# Tuning a nanobody against a RidA family protein

The nanobody covers a surface made of a short helical stretch and two loops on a RidA family protein from Pseudomonadota. The patch mixes hydrophobic side chains with aspartates.

Target sequence: MIIRTNPDVGYLGADIFDAFAFRQSVKAGDTYYYAGVAPLKGTLDSLELVGKDDMTAQFNYILDVIDACLKADGLDRSKLATWTFYTTDIKAFMEVMPGILGPWVGEHRPSSTTVEVRAFVHPDQLLEITATAVAA

Starting nanobody: QVQLQESGGGLVQAGGSLRLSCAASGNTYNTWYMGWYRQAPGKEREFVAAIMLSGYLKYADSVKGRFTISRDNAKNTVYLQMNSLKPEDTAVYYCASGFTFYWGQGTQVTVSS

A model of the two together, with the target as the first chain:
């Protein structure tokens, strides 16, 4: 059975999920698939970027949203299995990533992919992260 | 970069109708969302209506039943049909695309009592 939810964590409003036909958290068996988290917040009519020109601010916000989504599903960071980092500026991201990510994951190291992409939905967006967790 | 050009504003008496147009040109990558916003003097810009390529629609409560948003995808143009206009609808109306990431220059709508 597949369970689809939008955890109420101060991220996106329900109208965003409806308008773009997706859900933030999709559980299939013991596996939780999280939609990509962008440094955005708000509703369809008032969506705004968090951390303009600030890779660190965007990164920390995205990590906070992922952490809150995990907690809303009764999980924690130790249940992350894999994640993918998409960035428009891989040099800037690699400068800040180890110092933030290391303490954040601690001993529970997901598999990962990091790639540079041309653009995101918001022109000032620098980073987006997809994540998958396993409850077992 | 997308260019958005509004037209169709003007002076109209209360109870009347007006149709706004917004033509998108240039880099139309983000026109999957097109919206109308308005700003009265001394007030913050507020949401009016939005339409997506999927057919999803949203209206502000203050305009539901009076305003209709529509689009012509062949022309990359979105329309706002404004009926039963009130003096409170007086504002500069702005077209937006990609949510609120790109804006037109605005068109003045003035509703006289």
């Amino acid at each position: 059975m597949i369970i689809r939810t939008n955890p109420d964590v101060g991220y996106l409003g329900a109208d965003i999920f409806d308008a773009f036909a997706f859900r933030q958290s999709v559980k299939a068996g013991d596996t939780y698939y999280y939609a990509g988290v962008a440094p955005l917040k708000g509703t369809l009519d008032s969506l705004e970027l968090v951390g303009k020109d600030d890779m660190t601010a965007q990164f920390n916000y995205i990590l906070d949203v992922i952490d809150a989504c995990l907690k809303a599903d009764g999980l924690d960071r130790s249940k992350l299995a894999t994640w993918t980092f998409y960035t428009t500026d891989i040099k800037a991201f690699m400068e800040v990533m180890p110092g933030i990510l290391g303490p954040w994951v601690g001993e529970h190291r997901p598999s990962s992919t990091t790639v540079e992409v041309r653009a995101f939905v918001h022109p000032d967006q620098l980073l987006e992260i997809t994540a998958t967790a396993v409850a077992a | 970069q997308v260019q958005l050009q509004e037209s169709g504003g003007g002076l109209v008496q209360a109870g009347g109708s007006l149709r706004l147009s917004c033509a998108a040109s240039g880099n139309t990558y983000n026109t999957w969302y097109m919206g109308w916003y308005r700003q009265a003097p001394g007030k913050e810009r507020e949401f009016v209506a939005a339409i997506m390529l999927s057919g999803y629609l949203k209206y502000a409560d203050s305009v539901k039943g009076r305003f209709t948003i529509s689009r012509d995808n062949a022309k990359n143009t979105v329309y706002l049909q404004m009926n039963s206009l009130k003096p409170e609808d007086t504002a500069v109306y702005y077209c937006a695309s990609g949510f609120t990431f790109y804006w037109g220059q605005g068109t003045q709508v003035t509703v006289s009592s």

Numbering runs sequentially along each chain rather than following an antibody scheme. The target's helical stretch spans Asp15 to Phe20, and its loops span Thr43 to Leu47 and Ala119 to Asp124. All structures and all gains or losses in binding are computed, and none has been checked by experiment.

Each variant is built on the best design so far and compared with it. Substitutions carry forward only where stated.

## 1. Tyr56Glu and Lys58Glu

Tyr56Glu with Lys58Glu, both in CDR2, is strongly disfavored by the calculation. Tyr56 lies against target Asp18, Ala19 and Leu44, while Lys58 forms salt bridges with target Asp15 and Asp45. The variant cannot be placed reliably, plausibly because these aspartates repel the new glutamates.

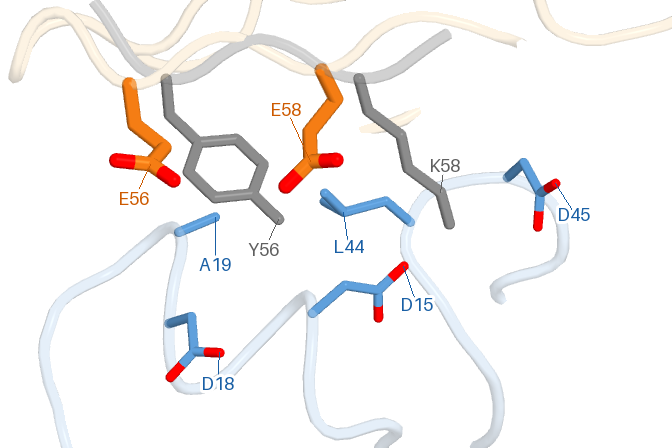
Tyr56Glu and Lys58Glu, with old side chains in gray, new ones in orange, and target Asp15, Asp18, Ala19, Leu44 and Asp45 in blue. Dashes in these pictures mark polar contacts in a single prediction; a bond that most other predictions lack is treated as absent in the text.

## 2. Asn30Asp and Phe99Lys

With Asn30Asp in CDR1 and Phe99Lys in CDR3, predicted affinity falls sharply. Asn30 only grazes target Val121, whereas Phe99 nestles among target Ile16, Phe20, Leu44, Leu47 and Val121. No dependable complex emerges. Burying a charge in that hydrophobic pocket is the likely problem, though neither substitution is isolated.

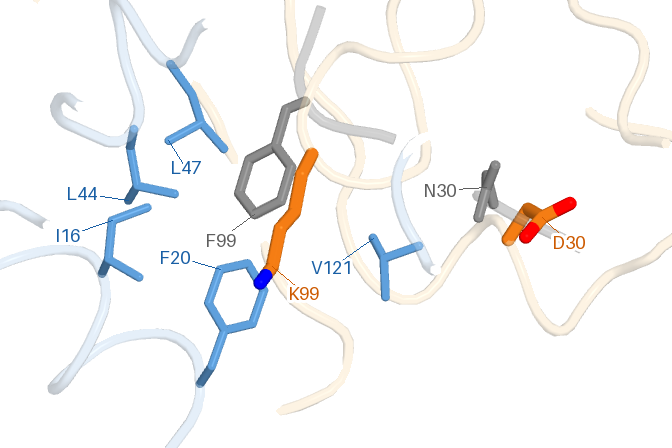
Phe99Lys and Asn30Asp with target Ile16, Phe20, Leu44, Leu47 and Val121.

## 3. Lys58Arg and Phe99Met

Combining Lys58Arg and Phe99Met ranks worse. The pair preserves a positive charge for the target's aspartates and a hydrophobic group for its pocket, yet the binding geometry becomes uncertain. Side-chain shape may matter at either position.

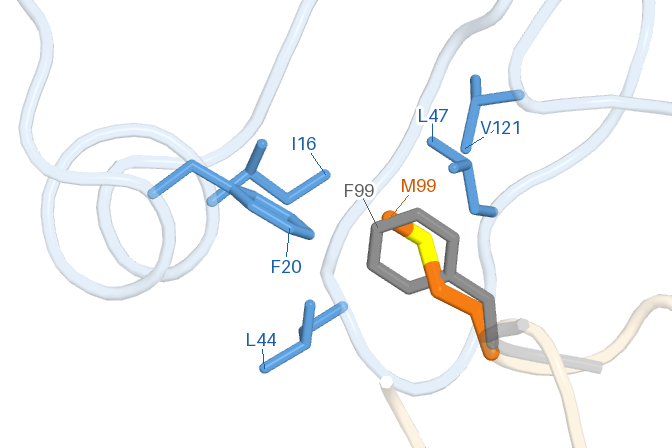
Phe99Met with target Ile16, Phe20, Leu44 and Leu47.

## 4. Phe99Trp

Phe99Trp alone comes out behind in the prediction. Its contacts cannot be assigned with confidence, but the larger ring may be hard to fit into phenylalanine's pocket in this design.

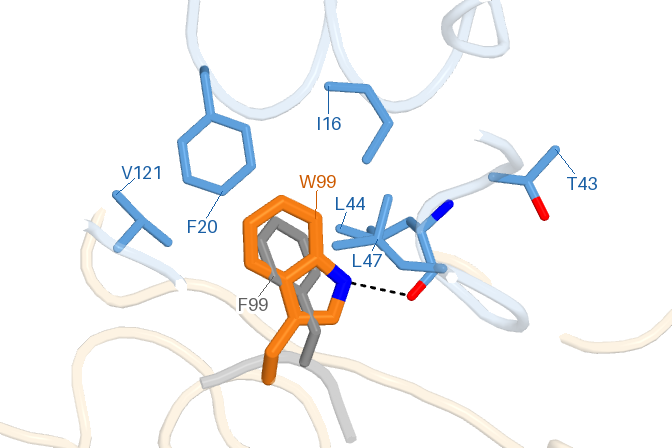
Phe99Trp with target Ile16, Phe20, Leu44 and Val121.

## 5. Phe99Gln

Phe99Gln gives a predicted loss. A polar amide replaces the ring that sits between the target's helix and loops, and no clear binding mode results. Glutamine probably finds too few hydrogen-bond partners there to repay shedding water.

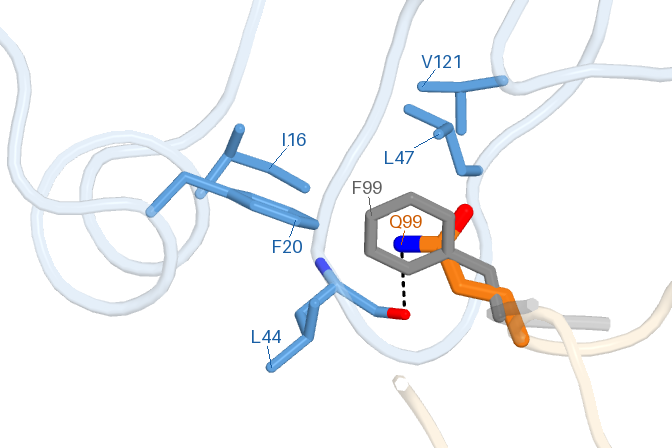
Phe99Gln with target Ile16, Phe20, Leu44 and Leu47.

## 6. Met52Leu

Met52Leu, in CDR2, is favored by the calculation and carries forward. Both side chains contact target Ala19 and Phe20, so their partners do not explain the gain. Branched, less flexible leucine may cover the same hydrophobic spot at a smaller cost in lost motion.

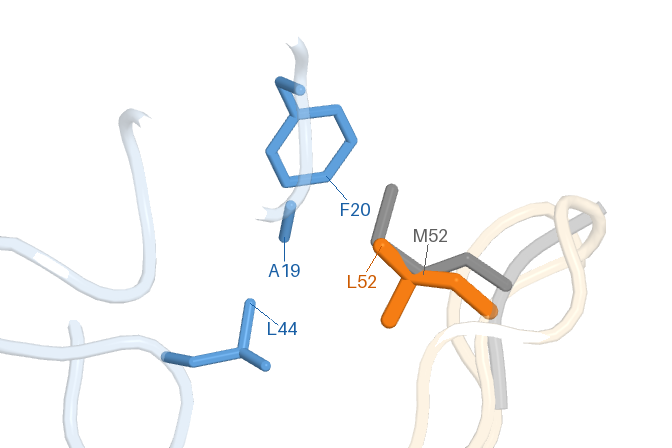
Met52Leu with target Ala19, Phe20 and Leu44.

## 7. Lys58Phe

Lys58Phe ranks far worse. Phenylalanine cannot replace lysine's salt bridges to target Asp15 and Asp45, and the nanobody no longer has a well-defined position. This single substitution suggests that the charge pairing matters.

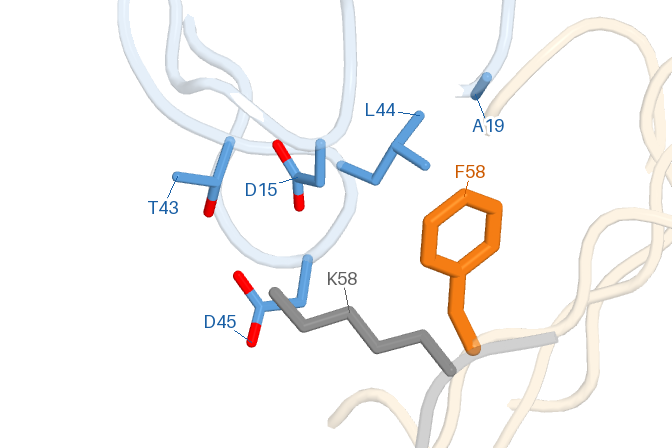
Lys58Phe with target Asp15, Leu44 and Asp45.

## 8. Tyr56Trp and Tyr102Phe

Predicted affinity falls with Tyr56Trp and Tyr102Phe. Trp56 keeps target Ala19 but loses Asp18 and Leu44, while Phe102 in CDR3 sits more firmly against target Pro123. Binder Tyr33 also loses the hydrogen bond it makes to the target's Leu44 backbone in the best design so far, so the bulky tryptophan may disturb its neighbors.

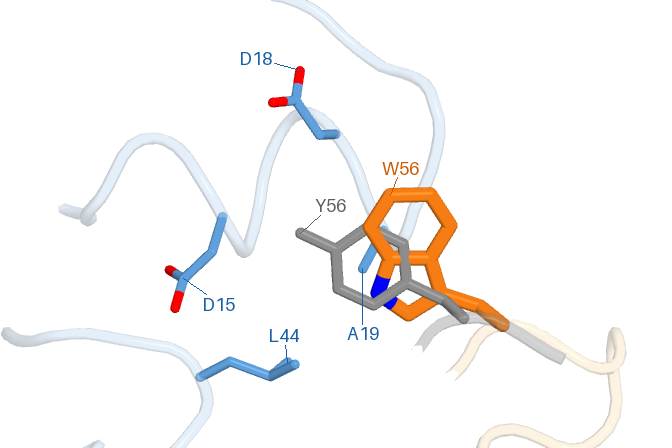
Tyr56Trp with target Asp15, Asp18, Ala19 and Leu44.

## 9. Leu52Phe and Phe99Tyr

Leu52Phe plus Phe99Tyr produces a large predicted loss. The first adds bulk beside target Ala19 and Phe20, and the second brings a hydroxyl to the hydrophobic pocket. Either could be responsible, and there is no trustworthy structure to distinguish them.

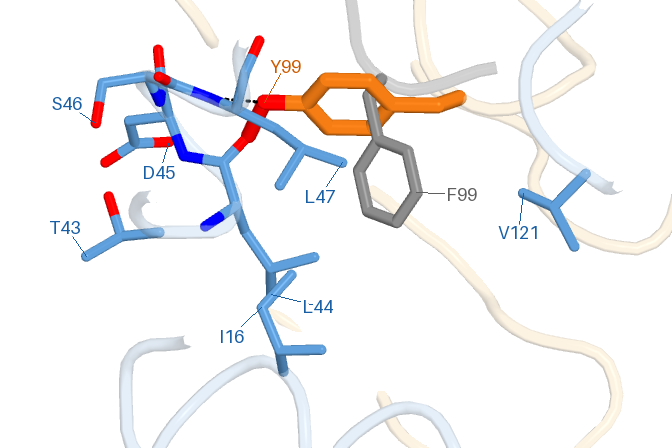
Phe99Tyr with target Ile16, Leu44, Leu47 and Val121.

## 10. Phe99Trp

Phe99Trp, now in the Leu52 background, again ranks worse. Tryptophan retains target Ile16, Phe20, Leu44 and Leu47, adds Val121, and hydrogen-bonds to the Leu44 backbone. These contacts leave the loss unexplained: touching more of the target does not guarantee a better prediction.

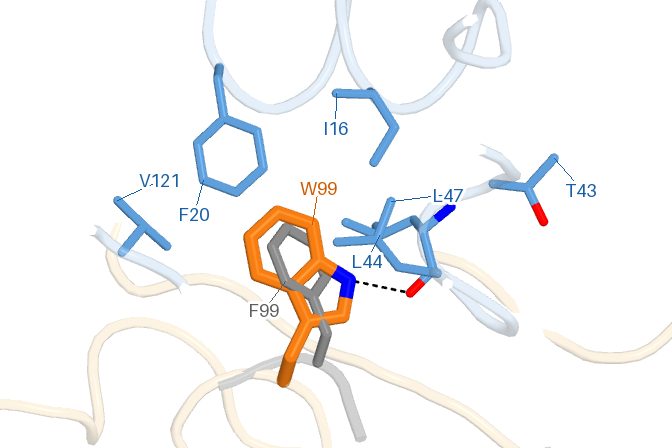
Phe99Trp with target Ile16, Phe20, Leu44, Leu47 and Val121.

## 11. Tyr33His and Tyr102Lys

Tyr33His with Tyr102Lys comes out far behind in the prediction. Tyr33, in CDR1, rests on target Leu44 and hydrogen-bonds to its backbone, while Tyr102 only brushes target Pro123. The new arrangement is unresolved, but histidine may be too short to do Tyr33's job.

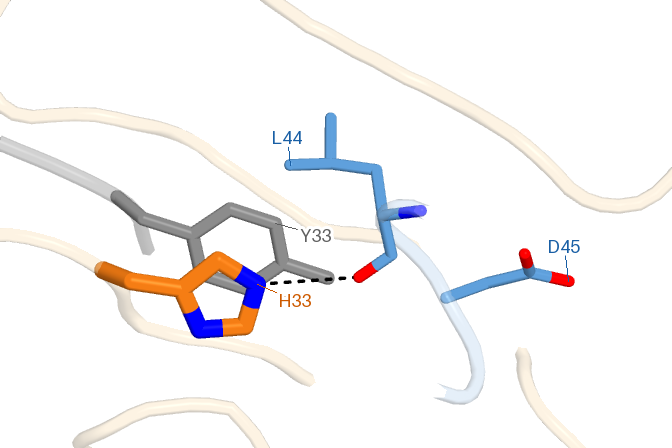
Tyr33His with target Leu44 and Asp45.

## 12. Phe101Met

Phe101Met, in CDR3, is disfavored by the calculation. Phenylalanine spans target Val121, His122 and Pro123, whereas methionine reaches only the latter two. Reduced coverage of this loop, with nothing added to compensate, may account for the loss.

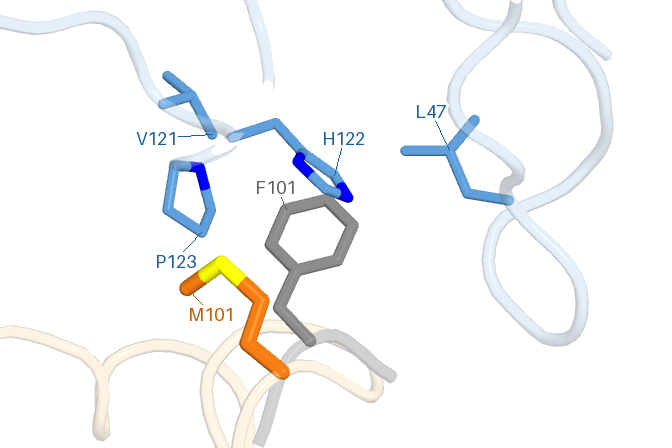
Phe101Met with target Val121, His122 and Pro123.

## 13. Tyr33Arg and Ser54Gly

With Tyr33Arg and Ser54Gly, predicted affinity drops steeply. The variant removes the ring and hydroxyl that engage target Leu44, along with serine's marginal contact with target Ala19, and yields no convincing complex. Losing Tyr33 is a suspect shared with variant 11, although glycine could also loosen CDR2.

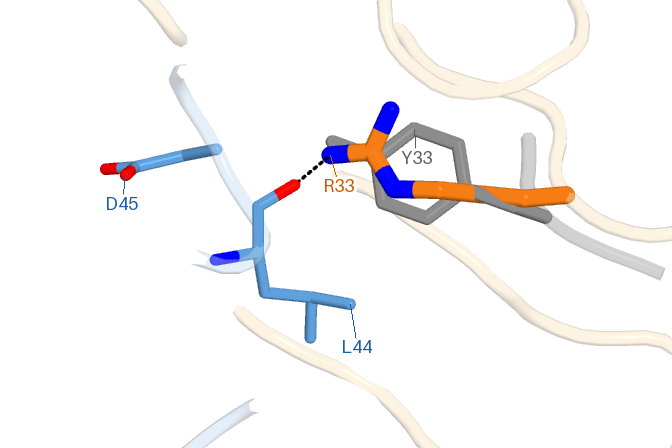
Tyr33Arg with target Leu44 and Asp45.

## 14. Ser54Asp

Ser54Asp ranks worse. Serine skims target Ala19, but aspartate finds no lasting partner, and binder Tyr56 loses contact with target Asp18. Extra negative charge is probably unwelcome near this acidic helix.

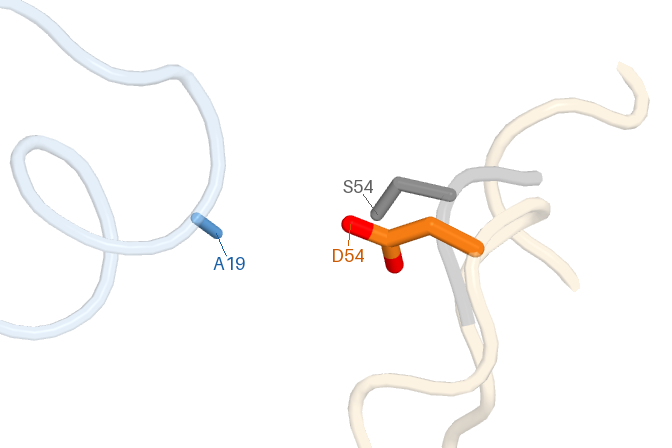
Ser54Asp with target Ala19.

## 15. Asn30Tyr and Phe101Ala

Asn30Tyr with Phe101Ala gives a large predicted gain, and both carry forward. Where Asn30 has no stable contact, Tyr30 hydrogen-bonds to the target's Phe120 backbone and lies along Val121, His122 and Pro123. Of those three, all previously covered by Phe101, Ala101 keeps only Pro123.

Binder Tyr29, Phe99 and Tyr102 gain contacts with target Ala119, His122 and Pro123, respectively. Meanwhile, Leu52 loses target Ala19, and Phe99 loses target Ile16 and Phe20. Tyr30 appears to take over the loop from Phe101, though the two effects cannot be separated.

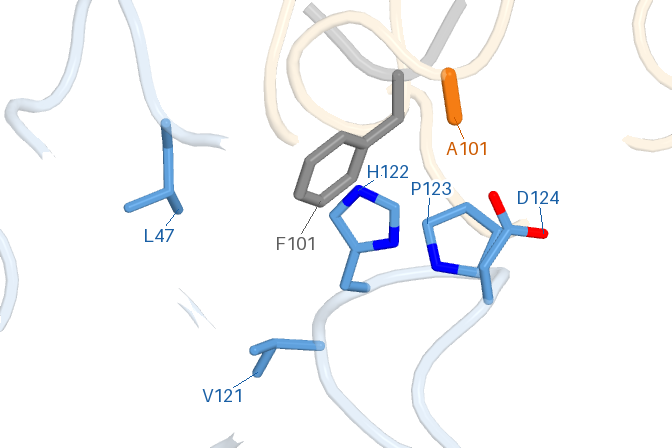
Phe101Ala with target Val121, His122 and Pro123.

## 16. Tyr30Glu and Tyr102Arg

Tyr30Glu plus Tyr102Arg comes out behind in the prediction. Glu30 touches only target Pro123 and lacks the backbone hydrogen bond, while Arg102 trades Pro123 for a salt bridge with target Asp124. That charge pair apparently cannot make up for the lost aromatic contacts.

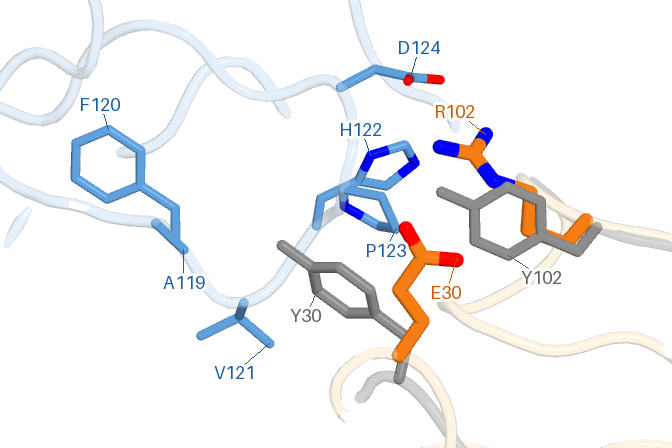
Tyr30Glu and Tyr102Arg with target Phe120, Pro123 and Asp124.

## 17. Phe99Trp and Ala101Val

With Phe99Trp and Ala101Val, predicted affinity rises, and both are kept. Phe99 at this stage contacts only target Leu47 and His122. Trp99 adds Ile16, Phe20 and Leu44, plus a hydrogen bond to the Val121 backbone. Val101, like alanine, meets target Pro123, and binder Leu52 gains target Leu44.

Tryptophan ranks worse in variants 4 and 10, so context seems to matter. Tyr30 and a smaller residue than Phe101 may let it fit, or valine may supply the gain itself.

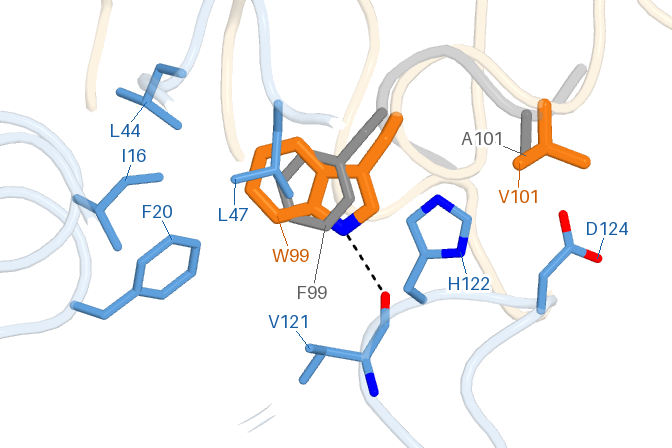
Phe99Trp and Ala101Val with target Ile16, Phe20, Leu44, Val121 and His122.

## 18. Tyr56Leu and Val101Ile

Tyr56Leu with Val101Ile is heavily disfavored by the calculation. Leu56 holds target Ala19 but loses Leu44, while Ile101 adds target His122 to Pro123. Losing tyrosine's span from helix to loop may contribute, but these modest changes do not fully explain so large a drop.

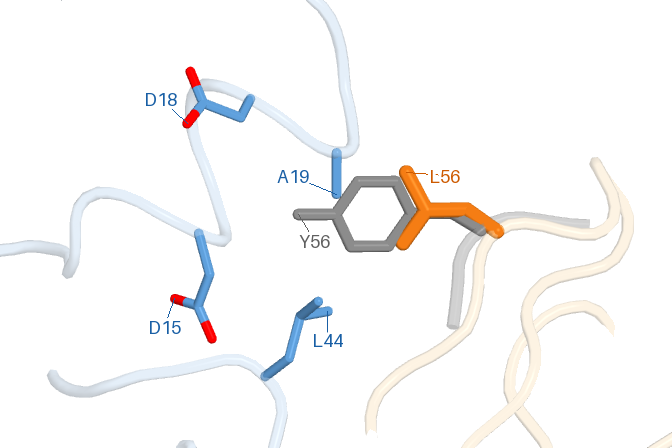
Tyr56Leu with target Asp18, Ala19 and Leu44.

## The best design and what this target wants

Variant 17 is the overall best. It carries Asn30Tyr, Met52Leu, Phe99Trp and Phe101Val, and ranks far better than the start in the prediction.

Final nanobody: QVQLQESGGGLVQAGGSLRLSCAASGNTYYTWYMGWYRQAPGKEREFVAAILLSGYLKYADSVKGRFTISRDNAKNTVYLQMNSLKPEDTAVYYCASGWTVYWGQGTQVTVSS

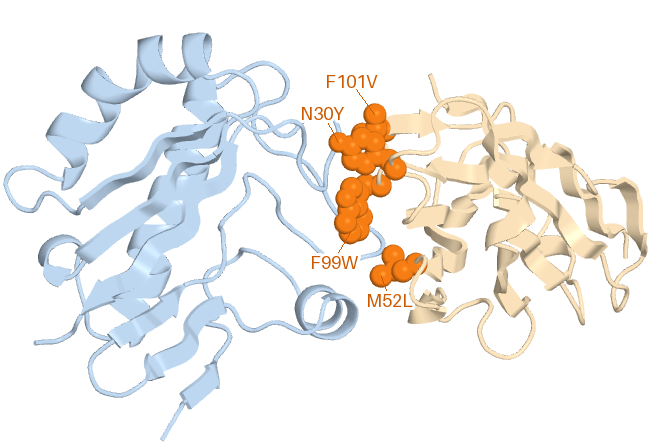
The final complex, with the target in pale blue, the binder in pale orange and side chains that differ from the start as orange spheres.

The predictions favor an aromatic residue at binder position 99 for the pocket around target Ile16, Phe20, Leu44 and Leu47. Phenylalanine is preferred in the earlier backgrounds, and tryptophan comes out ahead only alongside Tyr30 and Val101. The target's Val121 to Pro123 stretch also seems to want aromatic cover, best supplied here by Tyr30 with a compact hydrophobic residue at 101.

Around that core, the predictions favor leucine at 52, tyrosines at 33 and 56 against target Leu44, and lysine at 58 paired with target Asp15 and Asp45. Binder Trp32, Tyr37 and Phe47 also make contact but are never varied. The calculations argue against acidic residues in CDR2, polar or charged residues at 99, and giving up the tyrosines at 30, 33 or 56, although much of that evidence comes from paired substitutions.